A phenylalanine sits in a loop of Smed_2872, a UPF0303 protein from Sinorhizobium medicae, offering its flat, greasy ring to a partner. It belongs to a patch of aromatic and aliphatic side chains, interspersed with arginines and lysines, that is the target for a 71-residue minibinder.

The target's sequence: MNIDNDLRRIALQEQQLQFERFDLDTAWKLGVTLRRMAAERKLGCVIDITLFSMQVFYAALDGATPDNPNWVRRKRNTVFRLFKSSYATGLSLLKQQTNLQAKLGLADAEFAAHGGSFPIVVKGTGCIGAVTVSGLPQRDDHNLVVEALAELLGANHDELKLES

The starting binder: DEDEDEDETEEEREERLRRKFEQRAQRVKEYVREHGLDFVTDEDVDEQYRRRFELVVRHNLDDDDLYNLDN

Predicted complex (target, then binder):
Amino acid sequence: MNIDNDLRRIALQEQQLQFERFDLDTAWKLGVTLRRMAAERKLGCVIDITLFSMQVFYAALDGATPDNPNWVRRKRNTVFRLFKSSYATGLSLLKQQTNLQAKLGLADAEFAAHGGSFPIVVKGTGCIGAVTVSGLPQRDDHNLVVEALAELLGANHDELKLES
Amino acid sequence: DEDEDEDETEEEREERLRRKFEQRAQRVKEYVREHGLDFVTDEDVDEQYRRRFELVVRHNLDDDDLYNLDN
Repeated sequence: MNIDNDLRRIALQEQQLQFERFDLDTAWKLGVTLRRMAAERKLGCVIDITLFSMQVFYAALDGATPDNPNWVRRKRNTVFRLFKSSYATGLSLLKQQTNLQAKLGLADAEFAAHGGSFPIVVKGTGCIGAVTVSGLPQRDDHNLVVEALAELLGANHDELKLES
Repeated sequence: DEDEDEDETEEEREERLRRKFEQRAQRVKEYVREHGLDFVTDEDVDEQYRRRFELVVRHNLDDDDLYNLDN
């Protein structure tokens, strides 16, 4: 894994995986796509789609644990504060040899710079929320979200996925 | 460093960023109202964008463009 390569790929993901339109029907389709992928692969995780103050989709799959919802909230909070994926934030901090508390004063109890949460951005408008997966290794949490977004949006996943 | 950009005071940078984030927040508020997402209140949007703006100013962060800003 090369942090700089991953950061460049995630920046491309964040630029490309934006919506022309996002409404509650879109949230349902994204959540169902994620759940289908996780269920087919027998992945134990939870899925959250939250538009700022309102959760609009939630699912827990077989193998999810009671810790998963707290990780969702903390990862999502990081996306809401930084308007970047929680994995890009975590890799950037790792590269800088620091953490959220030390660099930004963001408490570990409320924020997590770990992969799995991704901003929901409407082109020409801005960030309106986040989609989050928790329960897998953090790179896999991030990659599942990106794969589902690419499928839903008709983007070229091979050009966007992280290397190796 | 031989940067040819105009020097911007800290106060000028803060005001430019405040304006930028307020405009972004306004676009989001209009969007959610028009697309059946009006449970996302004006107060919610303003709070999230204010917190981002304050973090950017306090820590001298890049105001990072996840959005297409071509207008």

That phenylalanine is the target's Phe52. The binder's second helix runs across it and continues past the target's Arg81, Leu82 and Phe83 toward Leu104. The first helix rests near the target's Thr125, the connecting loop covers a leucine-rich patch, and an acidic tail follows the second helix.

All structures and binding effects here come from computation, and none has been measured in a lab. Each trial mutates the running best, which is initially the starting design.

Trial 1 makes Y67F in the binder's tail, removing the hydroxyl from a tyrosine that lies against the target's Phe83. Predicted affinity holds steady, and the mutation is dropped. The ring now sits among the target's Ser92, Leu93, Lys103 and Leu104, which suggests that the tail has alternative resting places of similar value.

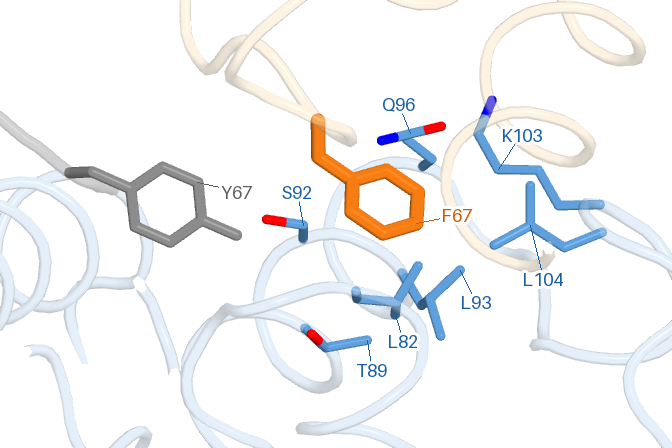
Y67F near Ser92, Leu93, Lys103 and Leu104, with the old binder overlaid on the new pose, the old side chain gray, the new one orange and target residues blue. These views use one predicted model apiece and draw its polar contacts as dashes; the discussion ignores those that don't recur across predictions.

Trial 2, Y49M, replaces a second-helix tyrosine that touches the target's Phe52 and Phe83 and hydrogen-bonds to the backbone of Cys127. There is no real change in predicted affinity, so the tyrosine stays. Methionine keeps only the Phe83 contact, but the binder's Val28 and Asp44 now meet the target's Phe52, perhaps making up the difference.

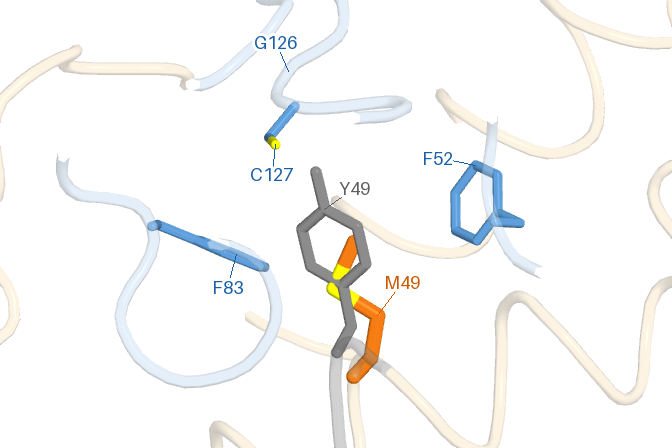
Y49M beside the target's Phe52, Phe83, Gly126 and Cys127.

Trial 3 is R52S, one helical turn along. The binder's Arg52 leans on the target's Leu82 and Phe83 and hydrogen-bonds to the Leu82 backbone. Predicted affinity increases slightly, making this the running best. Serine still touches Phe83, while bonding to the target's backbone at Phe80 and Arg81. A small, neutral hydroxyl may suit this spot because it reaches the backbone without a long, flexible chain having to be held still.

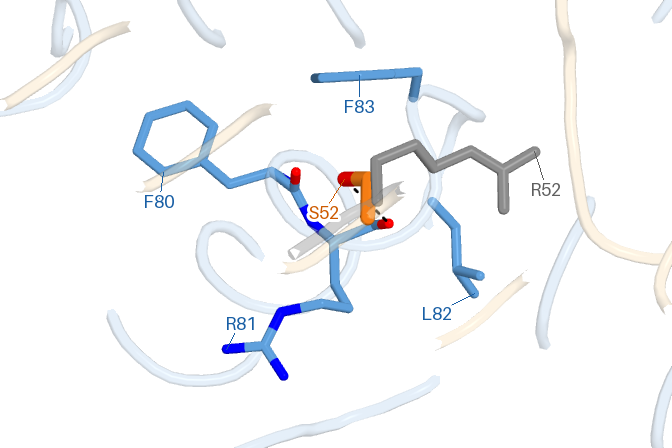
R52S with the target's Phe80, Arg81, Leu82 and Phe83.

Trial 4 pairs Y49L with D65F. The binder's Tyr49 spans the target's Phe52, Phe83 and Cys127, while Asp65 in the tail only grazes the target's Lys84. The pair leaves predicted affinity about level and is set aside. Leucine retains just Phe83, and the new phenylalanine finds the target's Leu82 and Leu104. A loss and a gain could be cancelling, or neither mutation may matter much.

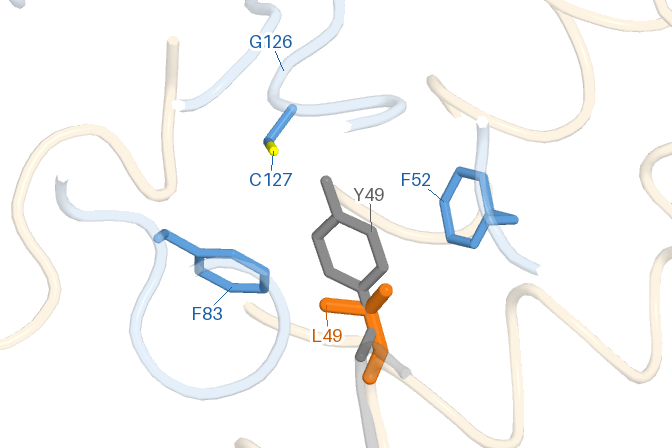
Y49L beside the target's Phe52, Phe83, Gly126 and Cys127.

Trial 5 combines Q48T and R51Q in the second helix. The binder's Gln48 touches the target's Phe52 and Phe80, and its Arg51 lies against the target's Arg81, positive charge beside positive charge. Predicted affinity increases, and both mutations join R52S in the running best. Threonine keeps the aromatic contacts and adds the target's Phe83, while glutamine hydrogen-bonds to Arg81. Trading repulsion for a hydrogen bond is a plausible benefit, as is fitting a compact, methyl-bearing side chain among rings, but the trial cannot divide the credit.

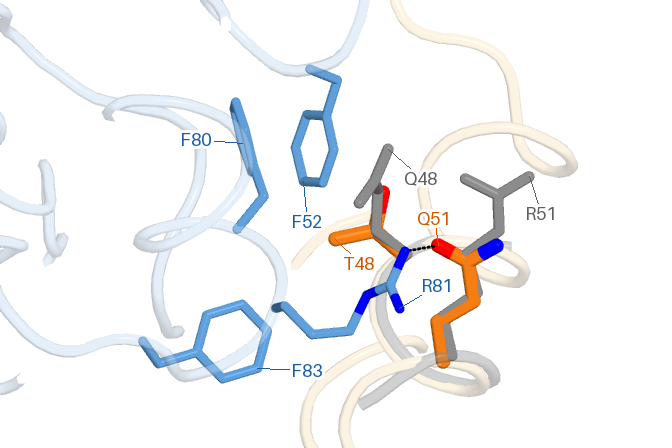
Q48T and R51Q with the target's Phe52, Phe80, Arg81 and Phe83.

In trial 6, Y67R puts a positive charge where the tail's tyrosine meets the target's Phe83. Predicted affinity is essentially unchanged, and the running best stands. Arginine touches the target's Ala11 and forms a salt bridge with Glu14, but it also approaches the target's Lys84, whose like charge may offset the attraction.

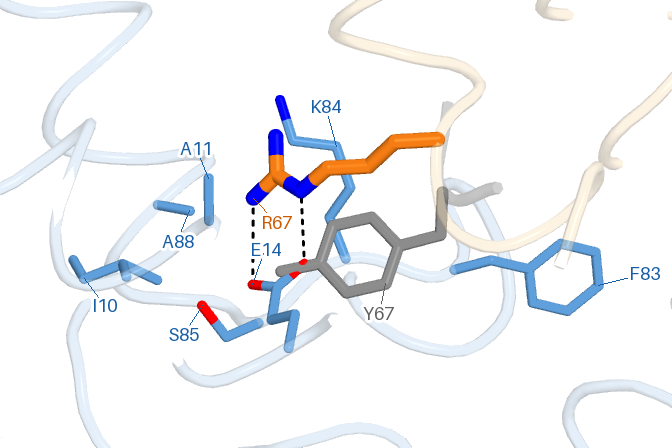
Y67R near the target's Ala11, Glu14, Phe83 and Lys84.

Trial 7 enlarges two side chains with S52Q and Y67W. Both old residues touch the target's Phe83, and the serine also bonds to the backbone of its Arg81. Predicted affinity decreases, so neither is kept. Glutamine bonds to the target's Phe80 backbone, and tryptophan spreads over its Leu82, Ala88, Thr89, Ser92 and Leu93. Meanwhile, the first helix loses contacts with the target's Thr125 and Gly126. Extra bulk at either position may shift the binder at that helix's expense.

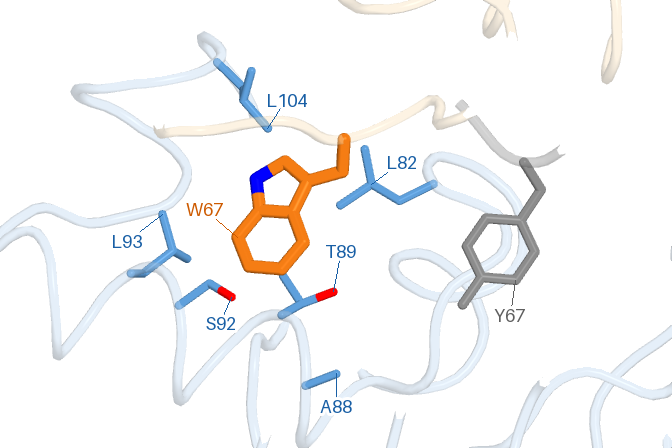
Y67W near the target's Leu82, Ala88, Thr89, Ser92 and Leu93, with the old binder overlaid on the new pose.

Trial 8 repeats Y67F on the current running best, where the tyrosine still rests on the target's Phe83. Predicted affinity hardly moves, and the mutation is left behind. This time the ring settles on the target's Leu82. One substitution landing in different places on closely related designs hints at a loosely anchored tail.

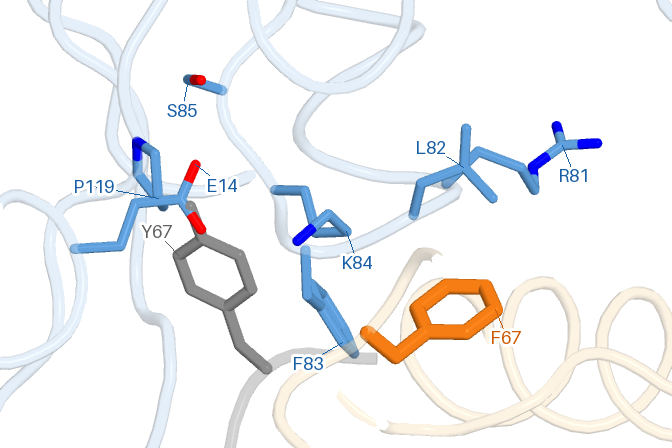
Y67F with the target's Leu82, Phe83, Lys84 and their neighbors.

Trial 9, Y67V, swaps that same ring on the target's Phe83 for a small, branched side chain. The result is about the same predicted affinity, so tyrosine remains. Valine also contacts the target's Leu82. Apparently the binder does not need an aromatic residue here.

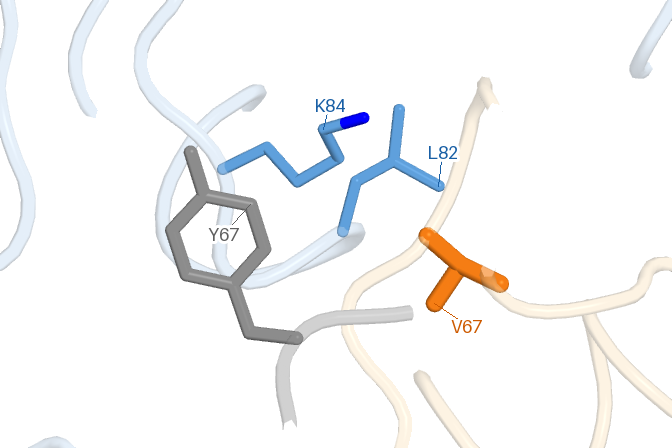
Y67V near the target's Leu82 and Lys84, with the old binder overlaid on the new pose.

Trial 10 makes T48D, where the binder's threonine nestles among the target's Phe52, Phe80 and Phe83. Predicted affinity decreases, and threonine is retained. Of those rings, aspartate touches only Phe52. A carboxylate is costly to pull out of water, and an aromatic patch probably offers it little in return.

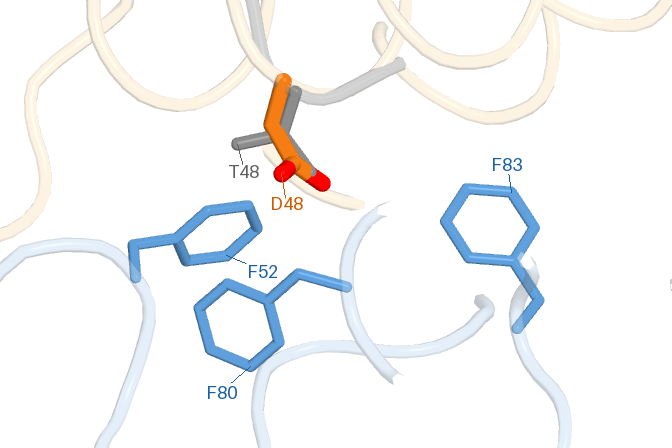
T48D among the target's Phe52, Phe80 and Phe83.

Trial 11 brings D44L and S52D. The binder's Asp44 hydrogen-bonds to the target's Ser53, while its Ser52 bonds to the target's Arg81 backbone and touches Phe83. A large decrease in predicted affinity rules the pair out. Leucine lies against the target's Phe52 and Ser53, and aspartate forms a salt bridge with Arg81, but the old hydrogen bonds disappear, along with first-helix contacts to the target's Thr125, Gly126 and Ile128. Either mutation could be responsible, and the salt bridge evidently does not cover the losses.

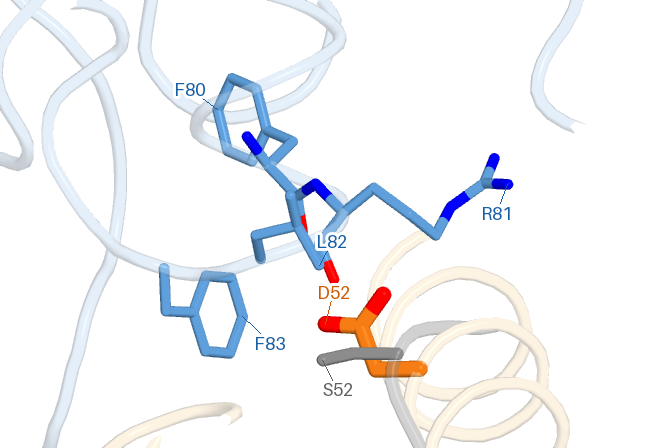
S52D with the target's Phe80, Arg81, Leu82 and Phe83.

Trial 12 moves to the first helix with Y31H. This tyrosine hydrogen-bonds to the backbone of the target's Phe22 and touches its Val122 and Thr125. Predicted affinity stays level, as does the running best. Histidine preserves the bond and contacts Phe22 and Val122, so a smaller polar ring seems able to do much the same job.

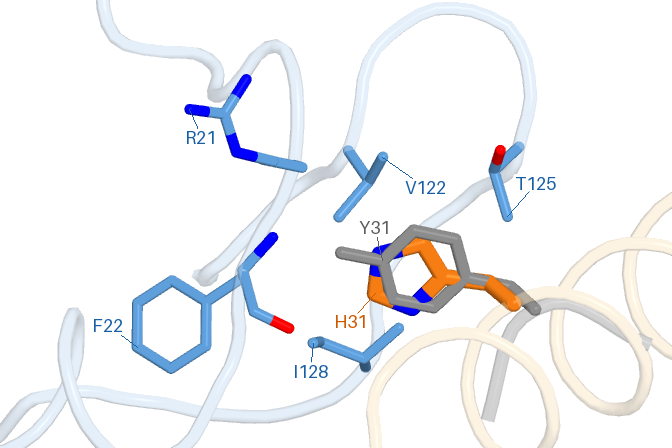
Y31H beside the target's Phe22, Val122 and Thr125.

Trial 13 makes D70P near the tip of the tail, where aspartate has no lasting contact with the target. A slight increase in predicted affinity carries it into the running best. Proline rests on the target's Val121. Elsewhere, the binder's Arg27 gains hydrogen bonds to the target's backbone at Gly124 and Thr125, and the binder's Asp65 bonds to the target's Gln96. Proline may help by stiffening the tail and supplying a small hydrophobic surface.

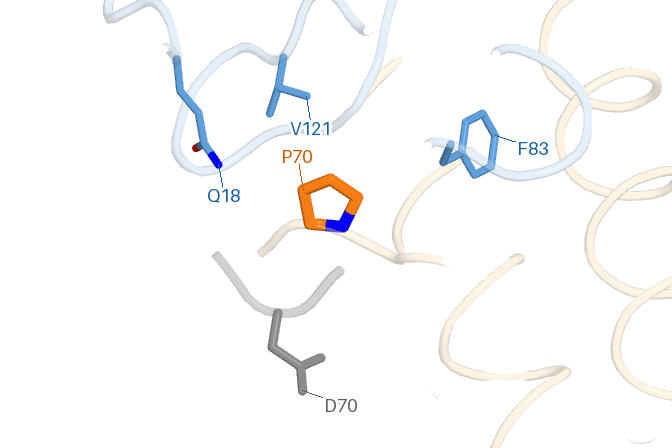
D70P near the target's Gln18, Phe83 and Val121, with the old binder overlaid on the new pose.

Trial 14 is H59L, at the end of the second helix. The histidine touches the target's Leu104 and hydrogen-bonds to its backbone at Lys103 and Leu104. Predicted affinity is little changed, and histidine stays. Leucine keeps the Leu104 contact but cannot make those bonds, suggesting that they add little beyond what hydrophobic packing can provide.

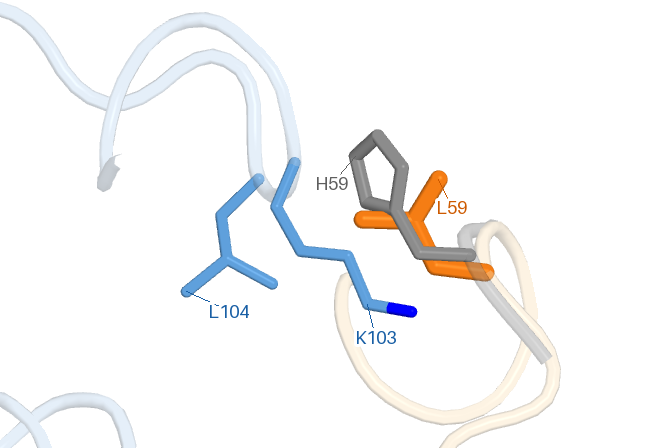
H59L beside the target's Lys103 and Leu104.

Trial 15 combines D44A and N68V. The binder's Asp44 bonds to the target's Ser53, and its Asn68 touches the target's Lys84 while pairing backbone to backbone with Leu82. Predicted affinity decreases slightly, and both mutations are discarded. Alanine and valine only brush the target, so the missing hydrogen bonds are a likely cause, though their separate costs are unknown.

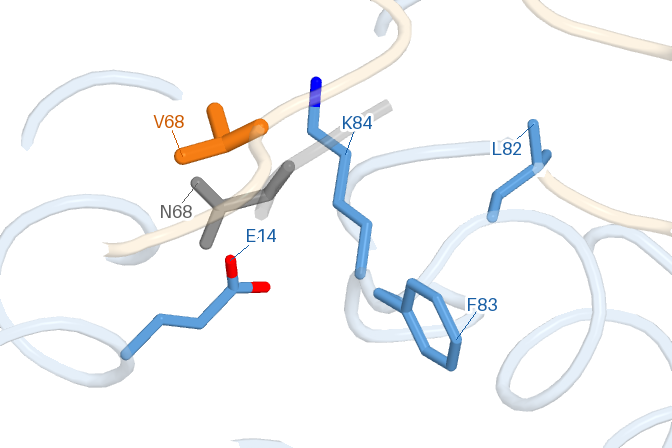
N68V near the target's Glu14, Leu82, Phe83 and Lys84.

The overall best is the design from trial 13, carrying Q48T, R51Q, R52S and D70P. Together they give a large increase in predicted affinity over the start, with a confidently modelled interface.

Its sequence: DEDEDEDETEEEREERLRRKFEQRAQRVKEYVREHGLDFVTDEDVDETYRQSFELVVRHNLDDDDLYNLPN

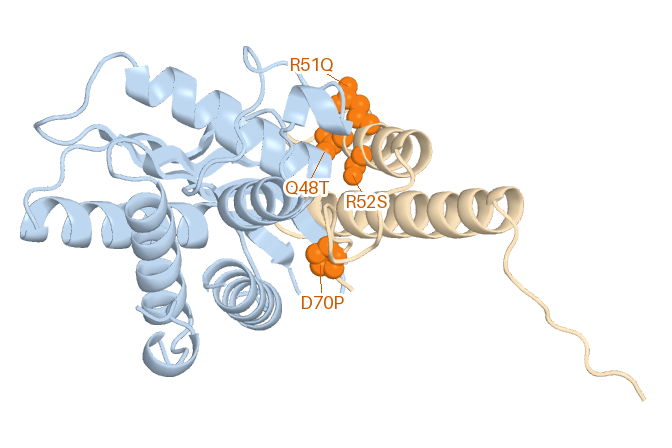
The final complex, with the target pale blue, the binder pale orange and the side chains changed by Q48T, R51Q, R52S and D70P as orange spheres.

Against this target, the predictions favor a helix that presents uncharged side chains to the target's Phe52, Phe80, Arg81 and Phe83. On the binder, that means a compact, partly hydrophobic threonine at 48, a neutral hydrogen-bonding glutamine at 51 and a small serine at 52. They disfavor aspartate at 48. Glutamine or aspartate at 52 and the loss of Asp44 also call for caution, though each is tested only alongside another mutation.

Around that center, the modelled interface relies on the binder's hydrophobic Val28, Leu37, Phe39 and Leu55, none of which is varied. Binder positions 31, 49 and 59 tolerate substitutes that preserve some packing. In the tail, the predictions slightly prefer proline at 70 and show little preference at 67, where new contacts alone bring no increase in predicted affinity.